A binder for the tryptophan corner of a VapC toxin

The most distinctive feature of this site is a lone tryptophan, a broad aromatic surface on a target helix, with a phenylalanine, a cysteine and a run of polar loop residues close by. It belongs to the tRNA(fMet)-specific endonuclease VapC from Gammaproteobacteria, the toxin half of a toxin-antitoxin pair. The binder is a small protein of 83 residues. Every structure here, and every stated effect on binding, comes from computation, not from a laboratory measurement.

Target sequence: MIAVDTNVLLRYLLEPIDARNPAWQATAAVETIHSADTVFLSDIVLAETEWVLETAFELNKAEIHRALKQLTCNTRFYFEDWNALQCALMDYNEYANVDFSDCLIARRANSKGAKTLYSFESRKKLGALPVVTTLVKP

Starting binder sequence: KRRRILFFRFDVKVKTDKPEHKEKIKELLEALEAAVKEDLKEDIEVKTDDDYFSGSIEVDDDDPYYDKYQDIFEKINQIIRSQ

Co-folded model of the target and the binder:
Amino acid sequence: MIAVDTNVLLRYLLEPIDARNPAWQATAAVETIHSADTVFLSDIVLAETEWVLETAFELNKAEIHRALKQLTCNTRFYFEDWNALQCALMDYNEYANVDFSDCLIARRANSKGAKTLYSFESRKKLGALPVVTTLVKP
Amino acid sequence: KRRRILFFRFDVKVKTDKPEHKEKIKELLEALEAAVKEDLKEDIEVKTDDDYFSGSIEVDDDDPYYDKYQDIFEKINQIIRSQ
């Protein structure tokens, strides 16, 4: 088993169009990942990857969802909790006003036995999730 | 030149000796092979011999069959990761 950081994963995912993603790095990322039996992707790497795709590459939510979802459909990738990740991706896709990292926080807490995640985020945002309870003014 | 920013790669490589897993994974990989041949007019290499199973495809996200292929790979991963 090997692990890769966010930048290696990004080079694997992205077309090598400009100097920020040079062709030799894309080739190295593909060769490294494809030569390994198992590649560990941490929740932190996945959350950072989403943030970079959104902010630096200006991908929309649907595009980012597909990019992350495909990794879960490839047997070489090993995750901290594959089932929790699948639930987080489902929530991210279904609810327009939620961030991926927050979905992952909520579903990882639930998978560890937390019945709910308390949040100050409104019921129109993260509080829309079934595993989240919004704290409200009494 | 069309803007293509992301690569989409679906890949399965599995070794299992569980008869129920072998039967389901074989069916899914053969369905993928048949679907790709019909939909894209392409032959892909699928291995379902003995205890070893593999298949892979790269697709564009605007391919009308993208969700169909993703669903097949997701089902295979649900079998091997949930057990």
């Amino acid at each position: 088993m090997i692990a890769v950081d966010t930048n290696v994963l990004l080079r694997y995912l992205l077309e090598p169009i400009d100097a920020r993603n040079p062709a030799w790095q894309a080739t190295a990322a593909v060769e490294t990942i494809h030569s390994a039996d198992t590649v560990f992707l941490s929740d932190i790497v996945l959350a950072e990857t989403e943030w970079v795709l959104e902010t630096a590459f200006e991908l929309n939510k649907a595009e980012i969802h597909r990019a992350l979802k495909q990794l879960t459909c490839n047997t070489r990738f090993y995750f901290e909790d594959w089932n929790a990740l699948q639930c987080a991706l489902m929530d991210y896709n279904e609810y327009a006003n939620v961030d991926f990292s927050d979905c992952l926080i909520a579903r990882r807490a639930n998978s560890k036995g937390a019945k709910t995640l308390y949040s100050f985020e409104s019921r129109k945002k993260l509080g829309a999730l079934p595993v989240v309870t919004t704290l409200v003014k009494p | 030149k069309r803007r293509r920013i992301l690569f989409f790669r679906f890949d399965v490589k599995v070794k299992t000796d569980k008869p129920e897993h072998k039967e389901k994974i074989k069916e899914l990989l053969e369905a993928l092979e048949a679907a790709v041949k019909e939909d894209l007019k392409e032959d892909i290499e699928v291995k379902t011999d003995d205890d070893y199973f593999s298949g892979s495809i790269e697709v564009d996200d605007d391919d009308p069959y993208y969700d169909k292929y993703q669903d097949i790979f997701e089902k295979i991963n649900q079998i091997i990761r949930s057990q």

The tryptophan is the target's Trp82. In the starting model, the end of the binder's second helix reaches it through Gln78 and Arg81. The binder's first strand, with the loop before it, runs along a different stretch of the target, from Tyr12 to Glu15, and also meets Gln70, Cys73 and Thr75. Basic and acidic target residues are scattered between these patches: Arg66, Lys69 and Arg76 on one side of the account, Glu15 and Glu63 on the other. Each design below changes two binder residues of the best design so far.

The first design pairs Phe8→Glu, on the first strand, with Arg81→Gln, near the end of the second helix. Its predicted affinity is decreased by a large margin, so the start remains the best design so far. Phe8 lies against target Arg66 and Gln70; Glu8 keeps only a faint contact with Gln70. The side chain of Arg81 hydrogen-bonds to the backbone of target Asn74 and Phe77 and rests on Phe79 and Trp82, whereas Gln81 keeps only Trp82. A plausible reason is that two smaller contact areas replace two larger ones, though the pair cannot be separated.

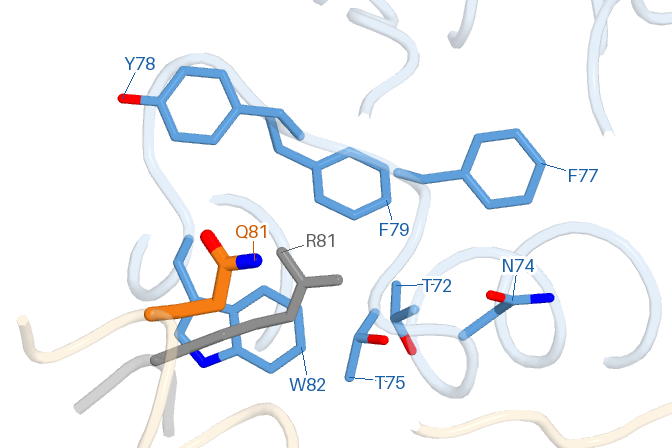
Close-up of Arg81→Gln near target Asn74, Phe77, Phe79 and Trp82, with the old side chain in gray, the new one in orange and the target's residues in blue. Each close-up shows one of several predicted models, with close polar atoms joined by dashes; the discussion ignores those that don't recur across predictions.

The next design makes two edits on the first strand, Phe10→Trp and Lys13→Glu. Against the target this is a probable wash, and neither edit is carried forward. Phe10 sits on target Gln70 and Cys73; Trp10 stays on Gln70 but leaves Cys73. At position 13 the binder's backbone hydrogen bond to Thr75 survives, and Glu13 removes the like charge that Lys13 held near target Arg76. Elsewhere, binder Asp67 loses its salt bridge with Arg66. Small gains and losses may simply cancel.

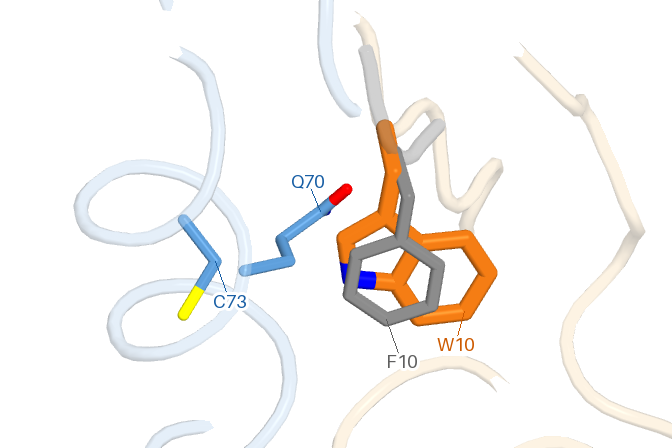
Close-up of Phe10→Trp beside target Gln70 and Cys73.

Arg4→Pro, in the loop before the first strand, comes with Asp11→Glu on the strand. Binding with this pair is predicted to improve, and both edits are carried forward. Arg4 has only slight contact with target Glu15 and Ile17, while Pro4 rests against Phe57 and Leu59. Glu11 keeps what Asp11 had, a backbone-to-backbone hydrogen bond with Thr75 and a salt bridge with Arg76. The new nonpolar contact at position 4 is the likelier source of the gain, but no design tests it alone.

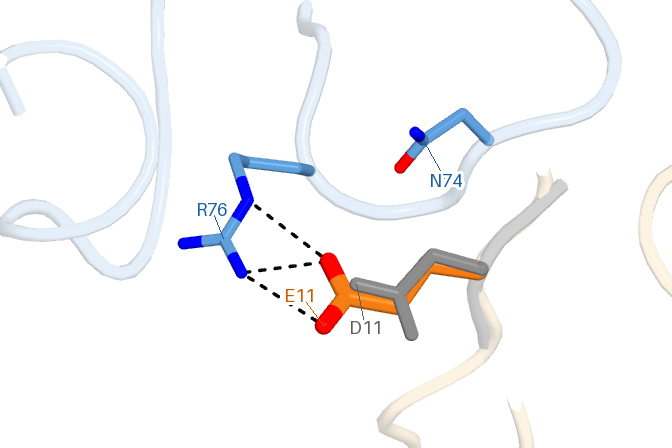
Close-up of Asp11→Glu beside target Asn74 and Arg76.

Two neighbors on the second helix change next: Phe73→Arg and Glu74→Ser. If the binder undergoes both edits, its complex with the target is expected to form much less readily, and the best design so far stands. Phe73 covers target Cys73, and Glu74 touches Cys73 and forms a salt bridge with Lys69. In the new model neither replacement side chain is placed with confidence, so its contacts cannot be read. Losing an aromatic ring and an acidic partner for Lys69 is a reasonable explanation, but only an inference.

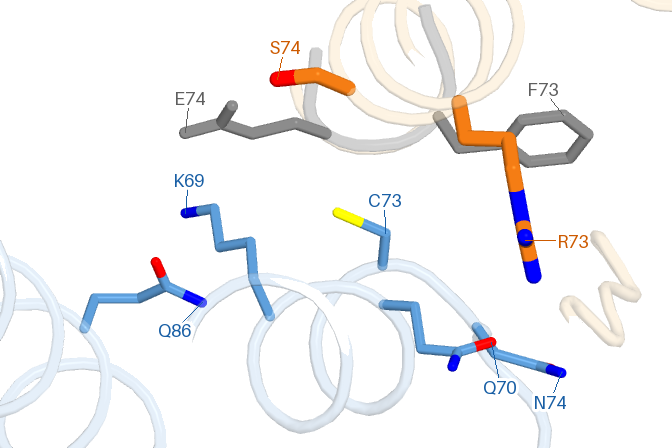
Close-up of Phe73→Arg and Glu74→Ser near target Lys69, Cys73 and Gln86.

Position 74 changes again, now as Glu74→Val, together with Glu11→Thr on the first strand. The variant's predicted affinity is decreased relative to the best design so far, which is kept. Thr11 retains the backbone pairing with target Thr75 but has no charge to offer Arg76. Val74 gives up the salt bridge with Lys69 and only grazes Lys69, Cys73 and Trp82. Binder Asp67 regains a salt bridge with Arg66, evidently not enough to compensate. The missing negative charge opposite Arg76 probably contributes.

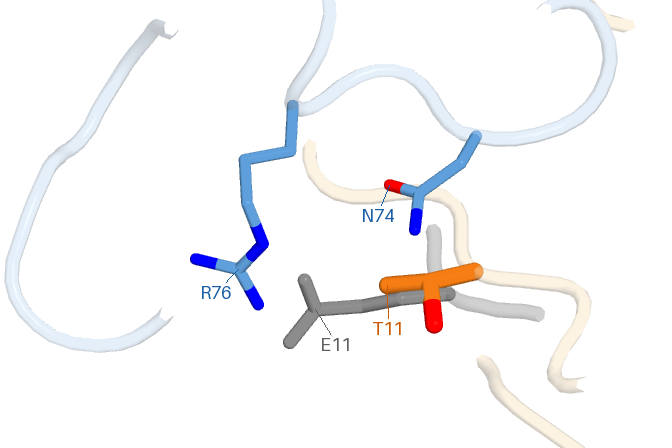
Close-up of Glu11→Thr beside target Asn74 and Arg76.

Val12→Tyr and Lys13→Trp place two large aromatic side chains side by side on the first strand. Against the target they are a probable impairment, and a large one; neither is kept. Val12 sits snugly on target Thr75, but Tyr12 hardly meets it. Trp13 finds a new contact with Asp37 while the backbone bond to Thr75 persists. Farther away, the binder's Arg3 loses its salt bridge with Glu63, Pro4 leaves Phe57 and Ile5 leaves Glu15. The bulk of the new rings may disturb how the strand and its loop settle.

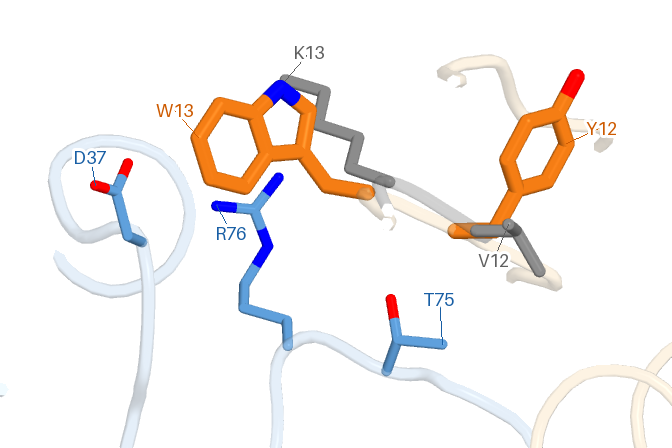
Close-up of Val12→Tyr and Lys13→Trp near target Asp37, Thr75 and Arg76.

On the second helix, Phe73→Ile is combined with Asn77→Val. Binding with these edits is predicted to worsen greatly, and the best design so far is unchanged. Ile73 still touches target Cys73. Asn77 had a side-chain hydrogen bond to the backbone of Cys73; Val77 lacks it but keeps contact with Cys73 and adds Trp82. Binder Arg81 also moves off Phe79. These contacts do not fully account for so large a drop, although the loss of the aromatic ring at position 73 may be part of it.

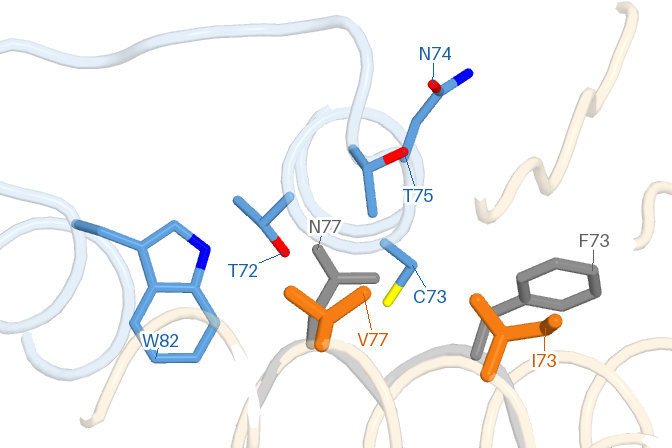
Close-up of Phe73→Ile and Asn77→Val near target Cys73, Asn74, Thr75 and Trp82.

Arg2→Glu, near the start of the chain, is joined with Arg81→Glu, near its end. If the binder undergoes this pair of edits, its complex with the target is predicted to form less readily, so both are dropped. Arg2 lies on target Ile17, which Glu2 only brushes. Glu81 stays on Trp82 but loses the hydrogen bonds to the backbone of Asn74 and Phe77 and the contact with Phe79; the binder's Gln78 also leaves Trp82. Turning two positive charges negative probably suits this surface poorly, but the share of each edit is unknown.

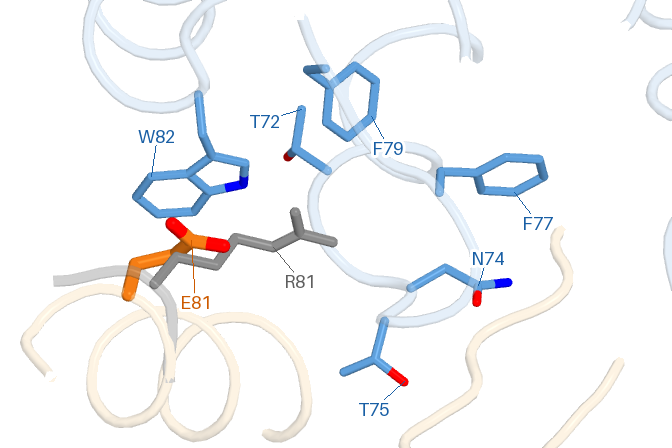
Close-up of Arg81→Glu near target Asn74, Phe77, Phe79 and Trp82.

Arg3→His and Ile5→Arg both fall in the loop before the first strand. The variant's predicted affinity is increased relative to the best design so far, and both edits are carried forward. Arg3 has a salt bridge with target Glu63 but sits near the like charge of Arg66. His3 instead hydrogen-bonds to Glu63 and rests on it and on Leu59. Arg5 keeps the backbone pairing of Ile5 with Glu15 and gains a second bond from its backbone to that residue. Putting a positive side chain beside acidic Glu15 is chemically sensible and may help.

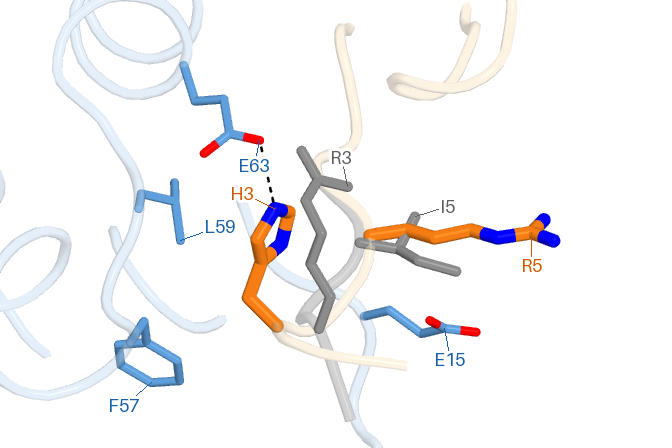
Close-up of Arg3→His and Ile5→Arg near target Glu15, Leu59 and Glu63.

The following design joins Arg9→Gln, on the first strand, to Phe73→Met, on the second helix. Against the target this is a probable impairment, again a large one, and nothing is carried forward. The side chain of Arg9 hydrogen-bonds to the backbone of target Tyr12 and lies on that residue, while the binder's backbone there bonds to Gln70 and Asn74. With Gln9 all of this fades to weak contact. Met73 likewise has little hold on Cys73. The shorter, uncharged glutamine and the missing aromatic ring are both credible causes.

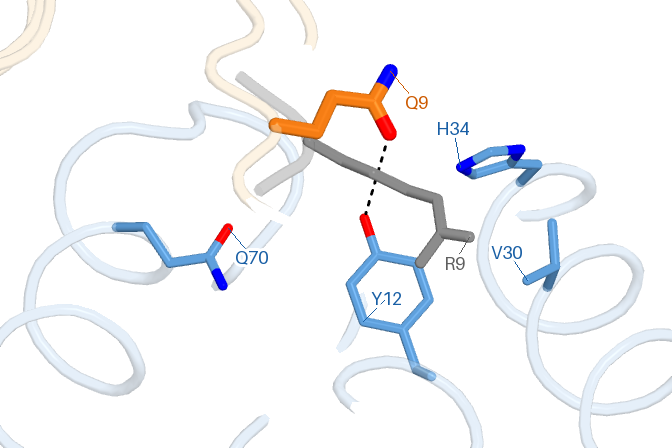
Close-up of Arg9→Gln near target Tyr12, His34 and Gln70.

Methionine enters the second helix twice, as Gln70→Met and Asn77→Met. Binding with the two edits is predicted to improve, and both are carried forward. Gln70 makes only light contact with the target, whereas Met70 settles on Arg66, Lys69 and Gln70. Met77 gives up the side-chain bond of Asn77 to the backbone of Cys73, yet it covers Cys73, Asn74, Thr75 and Trp82. Binder Arg81 loses its bonds to the backbone of Asn74 and Phe77. Long, flexible, nonpolar side chains probably repay these polar losses by covering more surface.

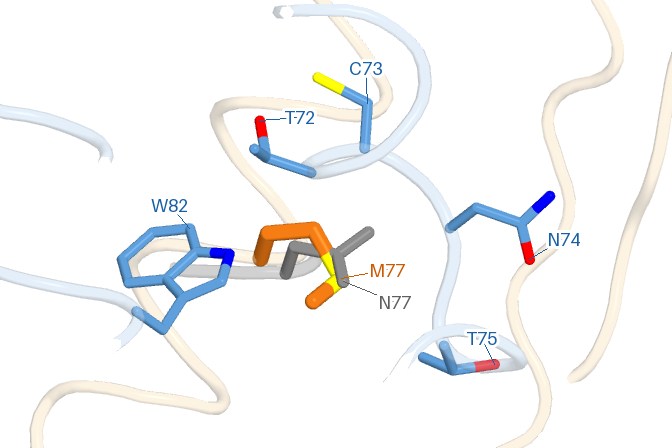
Close-up of Asn77→Met near target Cys73, Asn74, Thr75 and Trp82.

Asp60→Phe, on the second strand, is paired with Arg81→Lys on the second helix. If the binder undergoes these edits, its complex with the target is expected to form more readily, and both are carried forward. Asp60 has no steady contact with the target; Phe60 lies against Glu15. Lys81 remains on Trp82, as Arg81 was, and keeps the positive charge. Some contacts are lost, including the binder's backbone bond from Phe7 to Gln70. The new contact from Phe60 is the most visible gain, though its effect is not isolated.

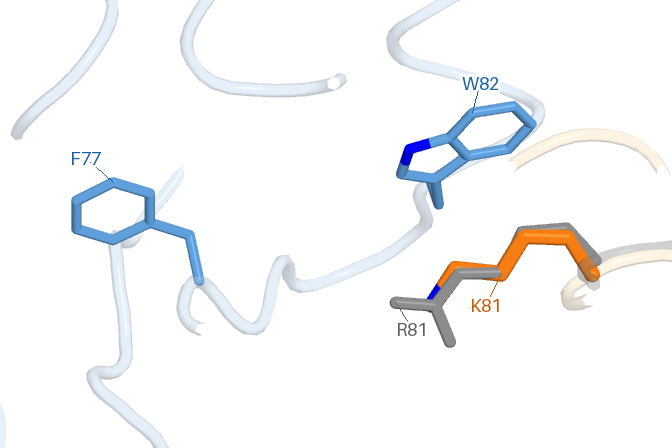
Close-up of Arg81→Lys near target Phe77 and Trp82.

Arg9→Asn and Lys81→Phe come next, one on the first strand and one on the second helix. The variant's predicted affinity is decreased relative to the best design so far, which is retained. Asn9 still lies on target Tyr12 and hydrogen-bonds to it, and the backbone bonds to Gln70 and Asn74 remain. Phe81, like Lys81, rests on Trp82. The contacts therefore explain little. Both edits remove a positive charge, which may matter.

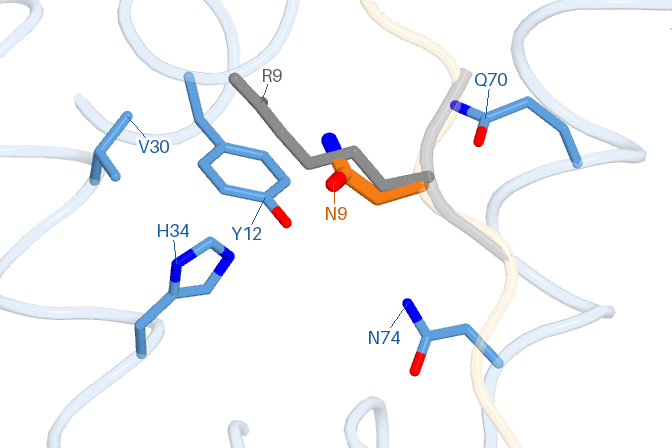
Close-up of Arg9→Asn near target Tyr12, His34, Gln70 and Asn74.

Pro4→Phe, in the first loop, is tried with Glu74→Ala on the second helix. Against the target the pair is a probable wash, and the best design so far keeps Pro4 and Glu74. Phe4 stays on target Leu14, Ile17 and Phe57, exchanging Glu15 for Leu59. Ala74 loses the salt bridge with Lys69 and has only faint contact with Cys73. Meanwhile the binder's Arg2 gains a salt bridge with Glu63, as His3 loses its hydrogen bond there. One charge pairing may offset the other.

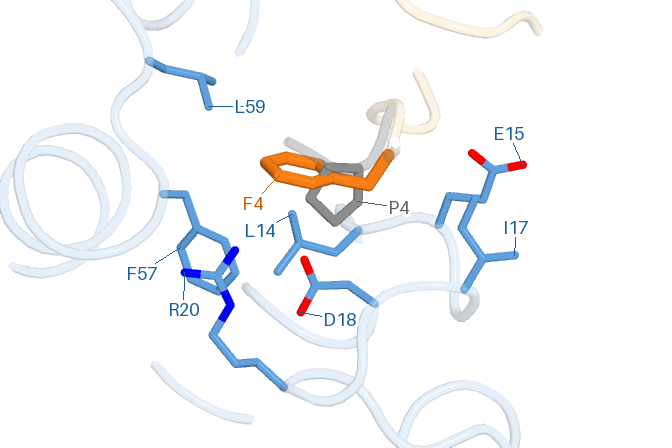
Close-up of Pro4→Phe near target Leu14, Glu15, Ile17, Phe57 and Leu59.

Met70→Gln and Met77→Ala alter both methionines of the second helix. Binding with these edits is predicted to worsen, and the methionines stay. Gln70 returns to light contact with target Arg66, Lys69, Gln70 and Cys73. Ala77 only skims Thr72 and Trp82, where Met77 had covered Cys73, Asn74, Thr75 and Trp82. The lost nonpolar reach is a likely cause, shared between the positions in unknown proportion.

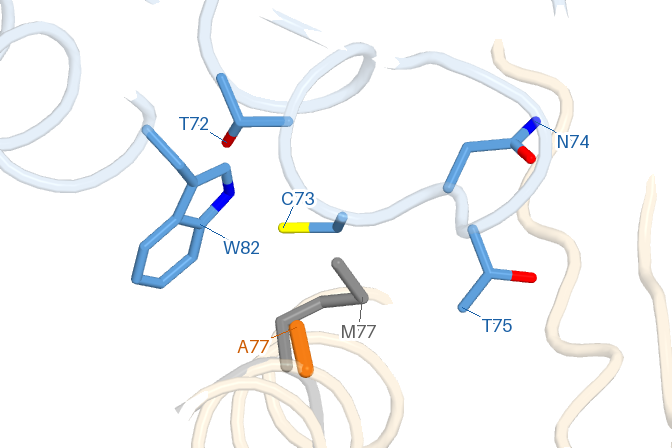
Close-up of Met77→Ala near target Cys73, Asn74, Thr75 and Trp82.

Val12→Ile, on the first strand, accompanies Phe60→Tyr on the second. If the binder undergoes both edits, its complex with the target is predicted to form as readily as before, so neither replaces what is there. Ile12 sits on target Thr75 just as Val12 does. Tyr60 keeps the contact with Glu15 and adds a hydrogen bond to it. Such conservative changes plausibly leave the balance untouched.

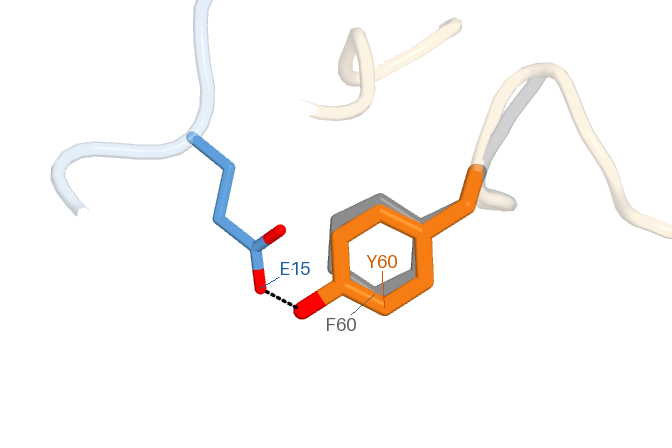
Close-up of Phe60→Tyr beside target Glu15.

The best design overall is therefore the one completed by Asp60→Phe and Arg81→Lys. It also carries Arg3→His, Arg4→Pro, Ile5→Arg, Asp11→Glu, Gln70→Met and Asn77→Met, and its predicted affinity is far above that of the start.

Final binder sequence: KRHPRLFFRFEVKVKTDKPEHKEKIKELLEALEAAVKEDLKEDIEVKTDDDYFSGSIEVFDDDPYYDKYMDIFEKIMQIIKSQ

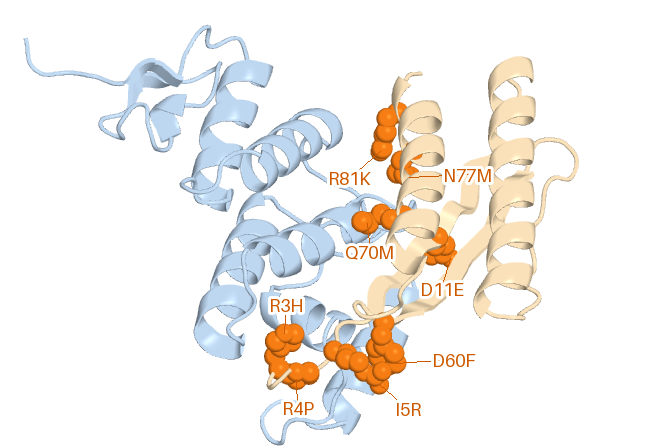
The whole final complex, with the target in pale blue, the binder in pale orange and the side chains that differ from the start as orange spheres.

What does this target want from a binder? The predictions favor a first loop and strand that follow target residues Tyr12 to Glu15, with a compact nonpolar residue at position 4, histidine at 3 and arginine at 5, close to Glu63 and Glu15. Phenylalanine at 60 adds contact with Glu15, and tyrosine appears equivalent. Arginine at 9 is best left alone, since both designs that replace it fare worse. An acidic residue at 11 suits Arg76, and a modest branched side chain at 12 suits Thr75.

On the second helix, the predictions favor phenylalanine at 73: arginine, isoleucine and methionine all appear in designs that fall far behind, though always with a second edit. Long nonpolar side chains at 70 and 77 suit the surface from Lys69 to Trp82, and a positive residue at 81 is the safer choice beside Trp82. Glutamate at 74 pairs with Lys69, but alanine there is tolerated in one combination, so its value is uncertain. What to avoid is an acid in place of Phe8, paired bulky rings at 12 and 13, and short side chains at 77. Because the edits arrive in pairs, each of these lessons is a lead to test singly, not a settled rule.